Side-chain substitutions in a minibinder against a cyanobacterial DUF985 protein

A surface that mixes aromatic rings, prolines and charged groups poses a chemical dilemma. Covering its nonpolar parts releases water, but covering the polar groups beside them costs hydration unless the binder supplies new partners. An 80-residue helical minibinder faced such a surface, made of strands and loops, on a DUF985 domain-containing protein from Cyanophyceae. Every structure and every effect on binding described here was computed, not measured.

Target sequence: MNPQEVIQRWQLQPHPEGGYYREIYRSPLEVSLGQEPYNACTHIYWVLSQGDFSAWHRVRQGDEIWHWYGGDPLELHTLGRGGQPNYQCRIISGENPCGVVAQGVWQAAQLVAGGRWVWCGCTVSPGFSFARFDLGERAQLLREFPDQRDLITQLTRS

Starting binder sequence: MRKMTEEEAEELIRLMRKMTHAPEPVFEEARRMIREMKERGKSADRIASEAMEFAMRKLKRKPNRKAFRELLKFIKKLAS

Co-folded model of the target and the binder:
Amino acid sequence: MNPQEVIQRWQLQPHPEGGYYREIYRSPLEVSLGQEPYNACTHIYWVLSQGDFSAWHRVRQGDEIWHWYGGDPLELHTLGRGGQPNYQCRIISGENPCGVVAQGVWQAAQLVAGGRWVWCGCTVSPGFSFARFDLGERAQLLREFPDQRDLITQLTRS
Amino acid sequence: MRKMTEEEAEELIRLMRKMTHAPEPVFEEARRMIREMKERGKSADRIASEAMEFAMRKLKRKPNRKAFRELLKFIKKLAS
């Protein structure tokens, strides 16, 4: 199994902020977030190859679950868990295939050093919406999390 | 709840074209979706988010990253 096989088989398309992806499920059931209805969950396939990364971002009012499906291990980085200026890194792999990112927590991901590619799924519940999505800005993240300067600089594109 | 103006709807379509490079029928469908969401009383930022999600599902080649970021900023502007 290689990344081109996964991309072709599942018709994944390039994402502007890195990797290849496809939304494979969007639940027709709805739940309410305040006054606004949202789909109950979404799930994507996501493939990352060497030299690319998932830039710092967060999903407001939604939890995200990463599922490792194949390839090399993935470093999943989080900032701001529990509303605190903290940092955590988890390795998502065949030996540890599941990572949970709670609502409102900043997250970024990259291959482990020496890795060539990875295939993951990402479930968001309530389902993903750009209305609840924040792309991390380097200057803002550096001000908020000064202890993680290198990682913020590495995993932002501006 | 902030309603989407006609000018904002056209700007949304313009940014979607810039991002996706998709054929024109995709944008005719997007316009119909926007009209239907406006008739249902959805907020401007929610309409833009759903239209953007639709456009992302129609990608056939590498999208324009600058336009993607402009769309995200546009959605935030509509929420304010």

In the starting model, binder helices 3 and 4 and the loop between them met the target. Binder M52, M56, F68 and L72 gathered around target F130, while binder R46, R69 and K76 formed salt bridges with target E36, E17 and D134, respectively. Each candidate was compared with the parent, meaning the best design up to that point. Substitutions always refer to the binder.

1. E53F replaced a helix 3 glutamate that lay against target F130 and hydrogen-bonded to its backbone and to target S129. The substitution was predicted to weaken binding. The new ring rested against target R26, F128 and F130 but could form neither hydrogen bond. It may have been too bulky or rigid for this partly polar spot.

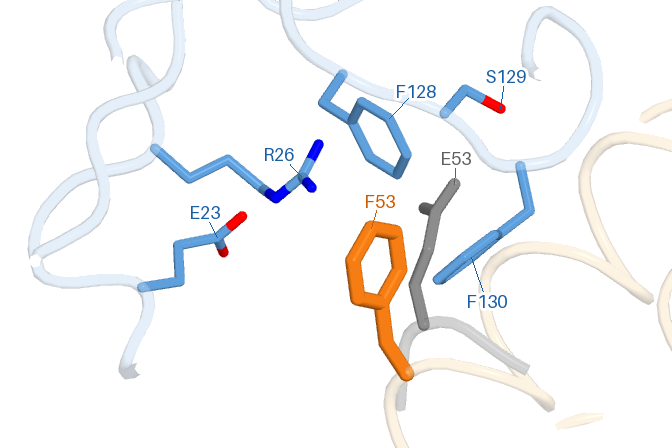
E53F near target R26, F128, S129 and F130, with the old side chain in gray, the new one in orange and target residues in blue. Dashes in these pictures mark polar contacts in a single prediction; only those that persist from model to model count as bonds in the text.

2. E53Q+L59Q+K62P changed the same glutamate and two loop residues, of which L59 touched target Q13 and K62 touched target P14. The modelled interaction was about as strong as before. Q53 stayed against target F130 and hydrogen-bonded to target R26, P62 kept the contact with target P14, and Q59 only grazed the surface. Small gains and losses may have cancelled, and the parent was retained.

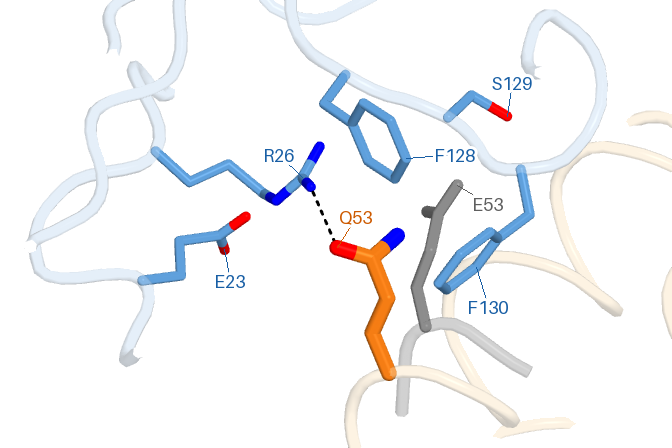
E53Q beside target R26, S129 and F130.

3. R69L removed a helix 4 arginine that paired with target E17 and leaned on target L135. Predicted binding was essentially unchanged. Leucine scarcely reached either residue, and binder R65 lost its hydrogen bond to the backbone of target P16. The salt bridge apparently contributed little overall, as often happens when water competes for both charges.

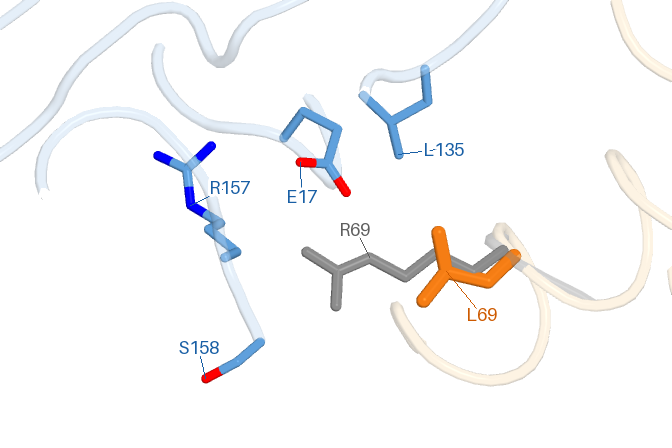
R69L with target E17, L135, R157 and S158.

4. R61I altered a loop residue that only brushed target P14. By the model, this candidate was no more or less likely to bind. Isoleucine was just as marginal a contact, which suggests that the position lay too far out for its charge or shape to matter much.

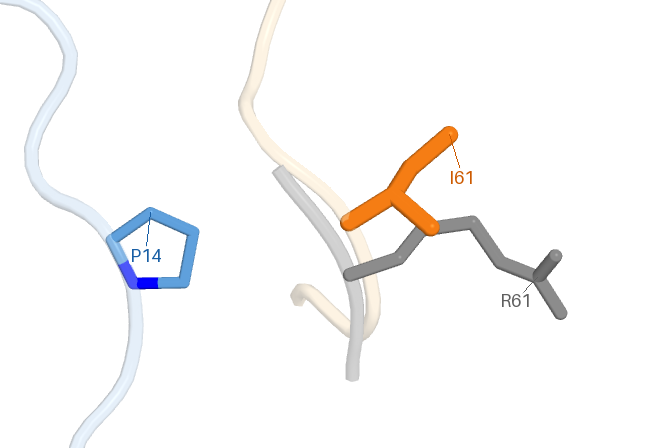
R61I near target P14.

5. M52F+P63Y+L72V changed M52, which lay against target F130; P63, which covered target P14 and P16; and L72, which met target F130, F133 and L135. The predicted effect was strongly negative. Y63 hydrogen-bonded to the backbone of target H15 and P16, and F52 still met target F130, but the shorter V72 no longer reached target L135. Binder R46 also lost its contacts with target E36 and Y38. Reshaping the nonpolar face may have spoiled the fit, although no single substitution could be blamed.

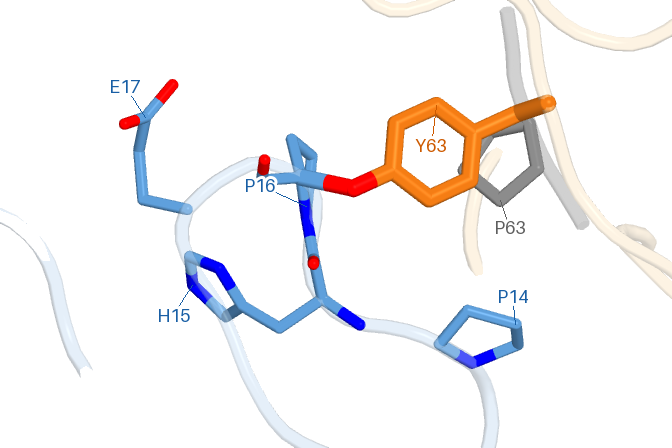
P63Y beside target P14, H15 and P16.

6. S43Y enlarged a loop serine that had only slight contact with target E36. The predicted effect was neutral. Tyrosine settled against that glutamate, but an aromatic ring laid on a charged side chain at the rim probably buried little useful surface.

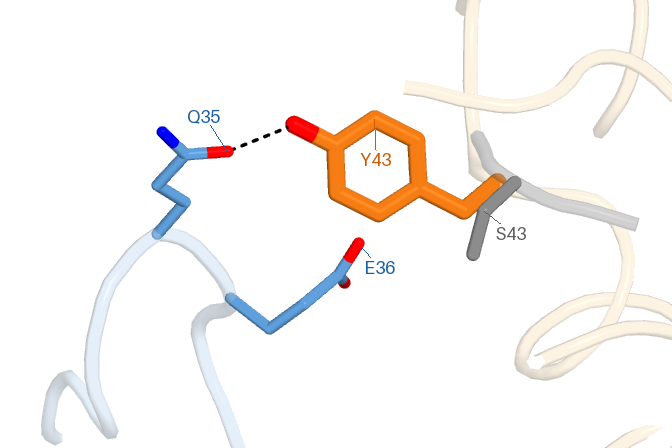
S43Y next to target Q35 and E36.

7. R69K+L72Q+K76R changed three helix 4 residues: R69, paired with target E17; L72, seated among target F130, F133 and L135; and K76, paired with target D134. The modelled interaction became much weaker. K69 paired with target E137 instead, and Q72 hydrogen-bonded to the backbone of target F130 and F133. R76 kept the bridge to target D134 but came close to the like charge of target R60. Lost nonpolar packing and added repulsion were both plausible causes.

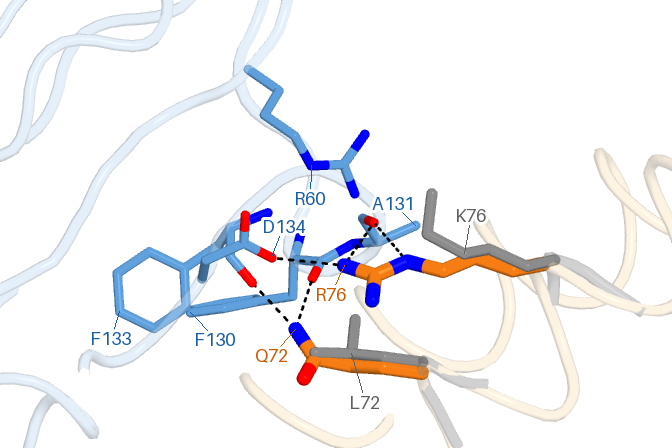
K76R and L72Q near target R60, F130, F133 and D134, with the old binder superimposed on the new pose.

8. P63H replaced the loop proline that rested on target P14 and P16. It was predicted neither to boost nor to diminish binding. Histidine covered the same prolines, and binder L59 and R65 also came against target P16. A different ring could apparently serve here without improving on the parent.

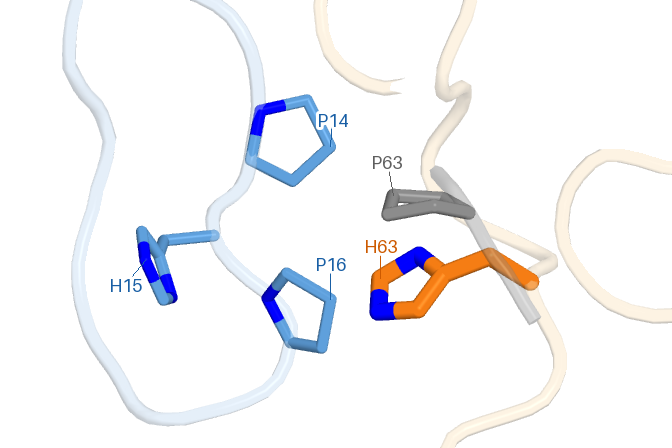
P63H with target P14, H15 and P16.

9. L72E put a carboxylate in place of the leucine that touched target F130, F133 and L135. This candidate was less likely to bind, by the model. E72 hydrogen-bonded to the backbone of target L135, but it lost target F130 and sat near the negative charge of target D134. The hydrogen bond probably could not repay the cost of placing a charge among nonpolar groups and beside another acid.

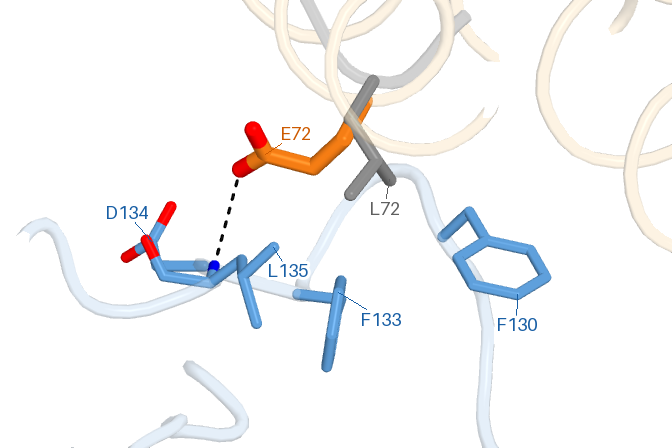
L72E among target F130, F133, D134 and L135.

10. E53M exchanged the glutamate that hydrogen-bonded to target S129 and the F130 backbone for a flexible nonpolar chain. The modelled interaction held steady. Methionine lay against target F128 and F130 without those bonds, so they were evidently dispensable. Their loss alone was therefore unlikely to explain candidate 1, where the size or stiffness of the ring seemed the better explanation.

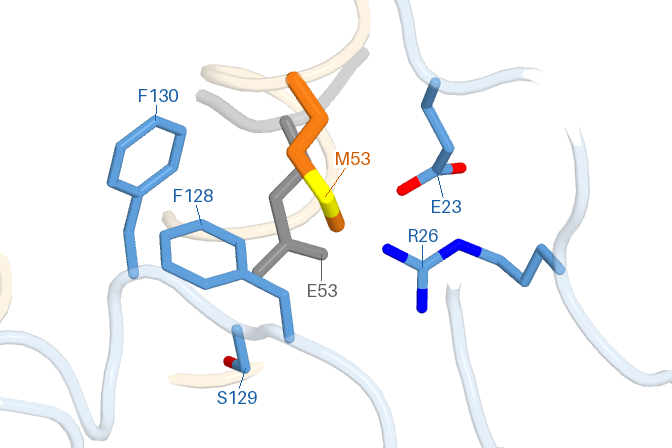
E53M beside target F128, S129 and F130.

11. M4L+E53Q+L59Q changed M4, which had no lasting contact with the target, along with E53 beside target S129 and F130 and L59 beside target Q13. Predicted binding stayed level with the parent's. L4 remained out of contact, Q53 again hydrogen-bonded to target R26, and Q59 just skimmed target Q13. As in candidate 2, binder R46 traded target E36 for target E30, so contacts seemed to have been exchanged with no net benefit.

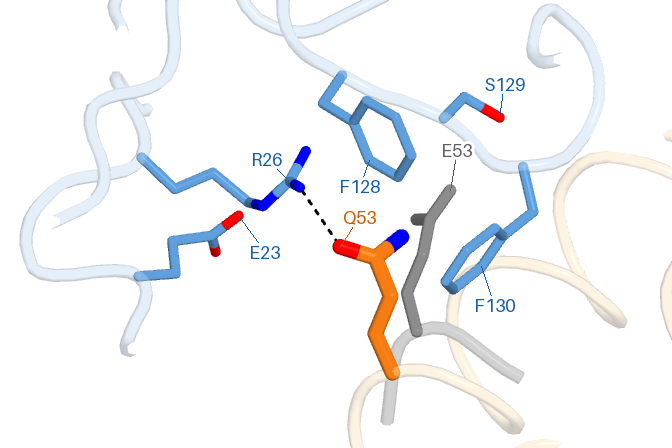
E53Q with target E23, R26, S129 and F130.

12. L59Q, on its own, replaced the loop leucine that leaned on target Q13. It was predicted to strengthen binding, and this candidate became the parent. Glutamine made only glancing contact with target Q13 and P14. Elsewhere, binder R46 gained a salt bridge to target E30 and binder S49 a hydrogen bond to target S129, while binder L72 lost target L135. A polar residue may suit this loop position, but the contacts did not clearly explain the gain. The accompanying substitutions in candidates 2 and 11, both of which included E53Q, may have masked it.

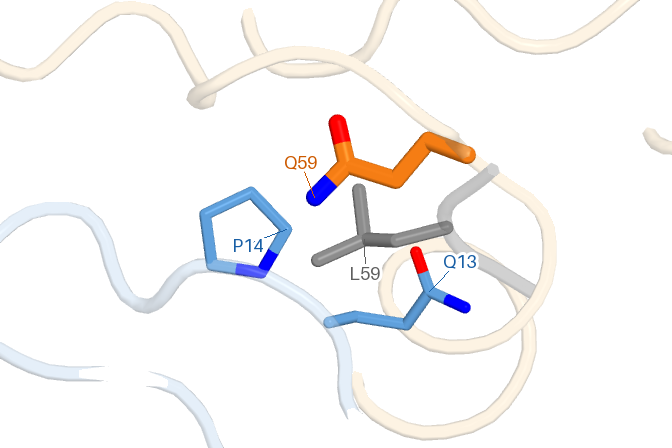
L59Q near target Q13 and P14.

13. F27L shortened a helix 2 residue that made no sustained contact with the target. The predicted effect was negative. Leucine did not reach the target either, yet binder R46 lost its bridge to target E30 and binder K76 its hydrogen bond to the backbone of target F133, while other contacts appeared. Any effect was presumably indirect, perhaps through the packing of the binder's own helices.

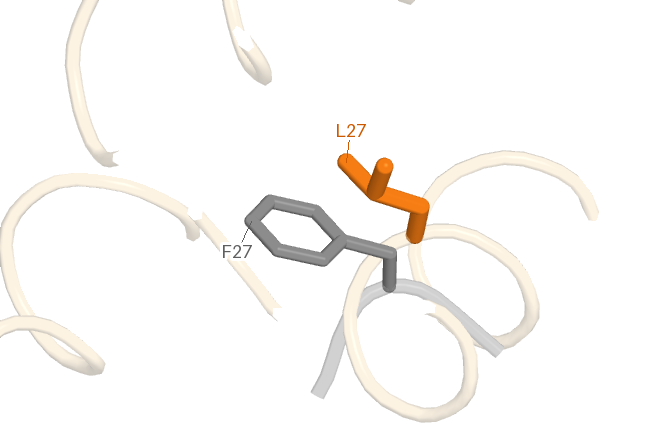
F27L, with no target residue close enough to be drawn.

14. E53R+K60R+L72I changed E53, which in this parent hydrogen-bonded to target Y21 and lay near target E23; K60, which grazed target Q13 and P14; and L72, which met target F130 and F133. Together they were predicted to diminish binding. R53 paired with target E23 but pressed against the positive charge of target R26. Binder R60 had no stable contact, and I72 kept both phenylalanines. Repulsion at position 53 or the branching of isoleucine within a helix could have contributed.

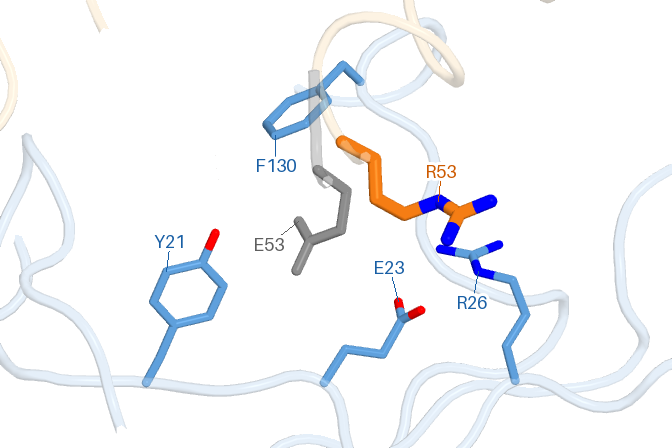
E53R among target Y21, E23, R26 and F130.

15. M1L replaced the binder's first residue, which in this parent lay against target E36. The model showed no appreciable change in binding. Leucine made the same contact, as might be expected of a similarly sized nonpolar chain, and the substitution was not adopted at this step.

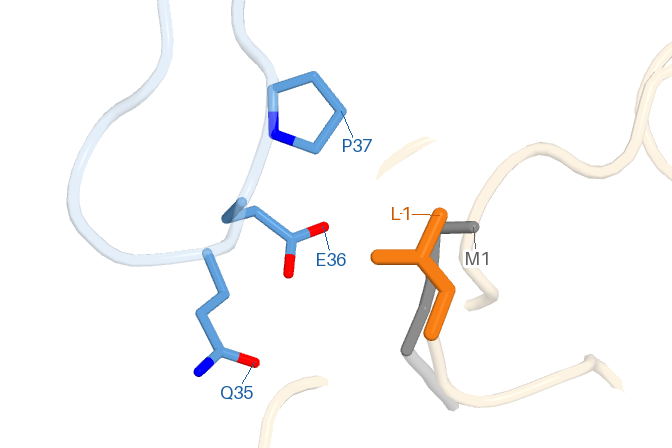
M1L beside target Q35, E36 and P37.

16. S49H+P63V+I75F changed S49, hydrogen-bonded to target S129 and the F130 backbone; P63, over target P14 and P16; and I75, against target F130 and A131. The modelled interaction got weaker. H49 touched target F128 and F130 without the hydrogen bonds, V63 kept only target P16, and F75 retained its predecessor's partners. Binder R46 ended up against the like-charged target R26. The larger rings may have shifted the helices, though their effects could not be separated from that of P63V.

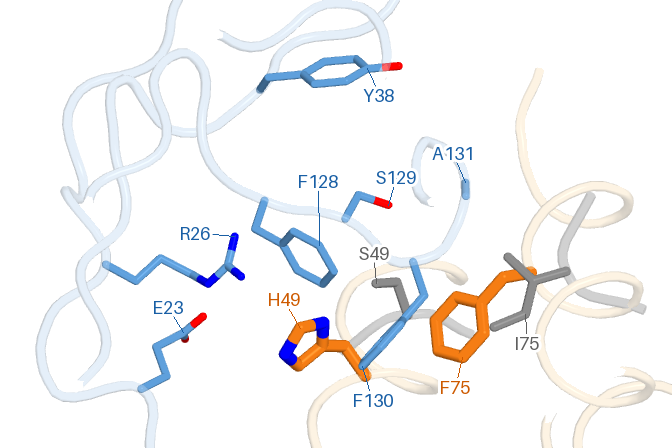
S49H and I75F around target F128, S129, F130 and A131.

17. M1L+F27L+S49A changed M1 beside target E36, F27 away from the interface, and S49, the helix 3 serine bonded to target S129 and the F130 backbone. The combination was predicted to boost binding and became the new parent. A49 nestled against target F130 and A131, L1 touched target Q35 and E36, and binder L72 regained target L135. Alanine favors helices and has no hydroxyl to dehydrate, which may suit this close approach. However, S49A was never tested alone, so the gain belonged to the combination, even though M1L by itself had been neutral and F27L unfavorable.

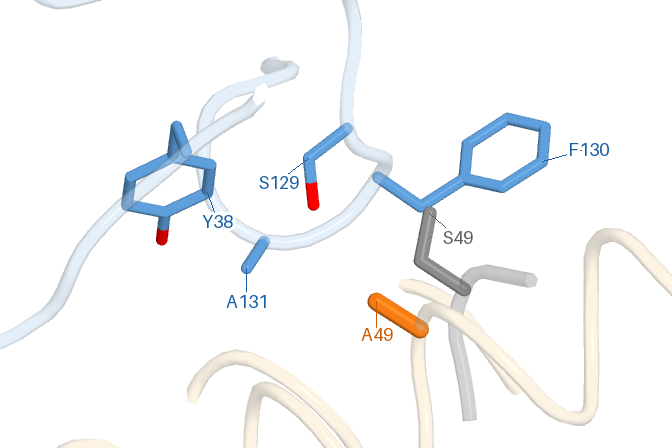
S49A next to target S129, F130 and A131.

18. E53G+R57Y+F68R changed E53, now resting on target F130; R57, whose backbone hydrogen-bonded to target Q13; and F68, which spanned target H15, P16, E17 and F130. By the model, this candidate was far less likely to bind. The binder adopted a different pose, with Y57 against target H15, P16 and F130, R68 paired with target E137, and G53 hardly in contact. Losing the central ring probably removed an anchor, and glycine may have loosened helix 3, but neither effect was isolated.

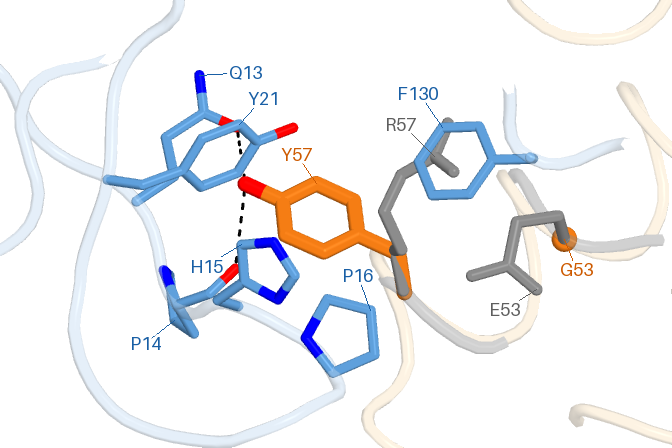
R57Y and E53G near target H15, P16, Y21 and F130, with the old binder superimposed on the new pose.

19. R46Y+L72F+K76R changed R46, which hydrogen-bonded to the backbone of target P37 and lay along target Y38; L72, among target F130, F133 and L135; and K76, paired with target D134. Binding was predicted to weaken sharply. Y46 touched target E36 and Y38 without the hydrogen bond. F72 met target F133, D134 and L135 but not F130, and R76 formed no salt bridge. The combined loss of polar anchors and central packing offered a likely explanation.

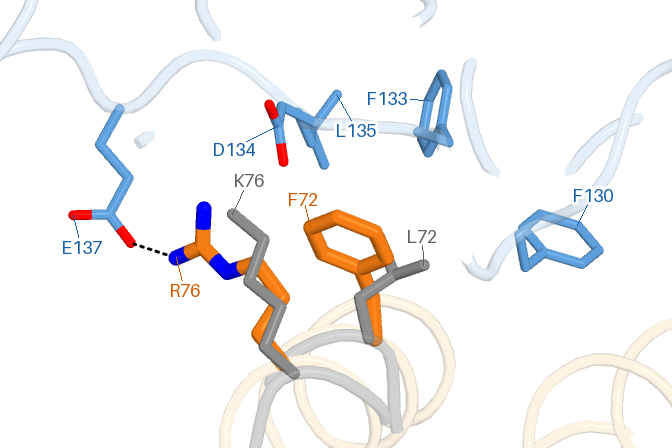
L72F and K76R beside target F130, F133, D134 and L135.

The best design overall was candidate 17, which differed from the start by M1L+F27L+S49A+L59Q. It was predicted to bind more strongly than the starting binder, and its interface was modelled with confidence.

Final binder sequence: LRKMTEEEAEELIRLMRKMTHAPEPVLEEARRMIREMKERGKSADRIAAEAMEFAMRKQKRKPNRKAFRELLKFIKKLAS

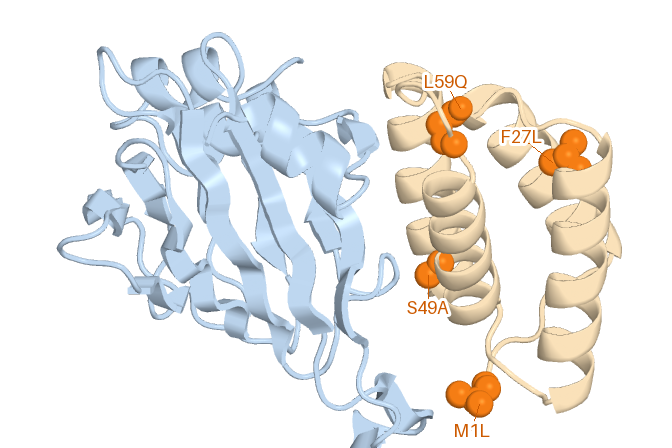
The whole final complex, with the target in pale blue, the binder in pale orange and the side chains that differ from the start as orange spheres.

For this target, the predictions favor a closely fitted nonpolar face around target F130, built from binder A49, M52, M56, F68, L72 and I75. Binder M56 and F68 extend that face over target P16, and L72 carries it to target F133 and L135. Leucine is the safest choice at binder position 72: glutamate alone was predicted to weaken binding, as was every combination containing valine, isoleucine, glutamine or phenylalanine there. The evidence for a small residue at position 49 and for keeping the ring at position 68 comes only from combinations.

Around this center, the predictions favor glutamine over leucine at binder position 59 and an unbranched, flexible chain such as glutamate or methionine at position 53. Binder R46, which reaches the backbone of target P37, and K76, which pairs with target D134, are worth keeping, although neither was changed alone. Binder positions 1, 43, 61, 63 and 69 each tolerated a single substitution. The predictions argue against phenylalanine at position 53 and an acid at position 72 and, less directly, against extra bulk around target F130 and added positive charge beside target R26 or R60.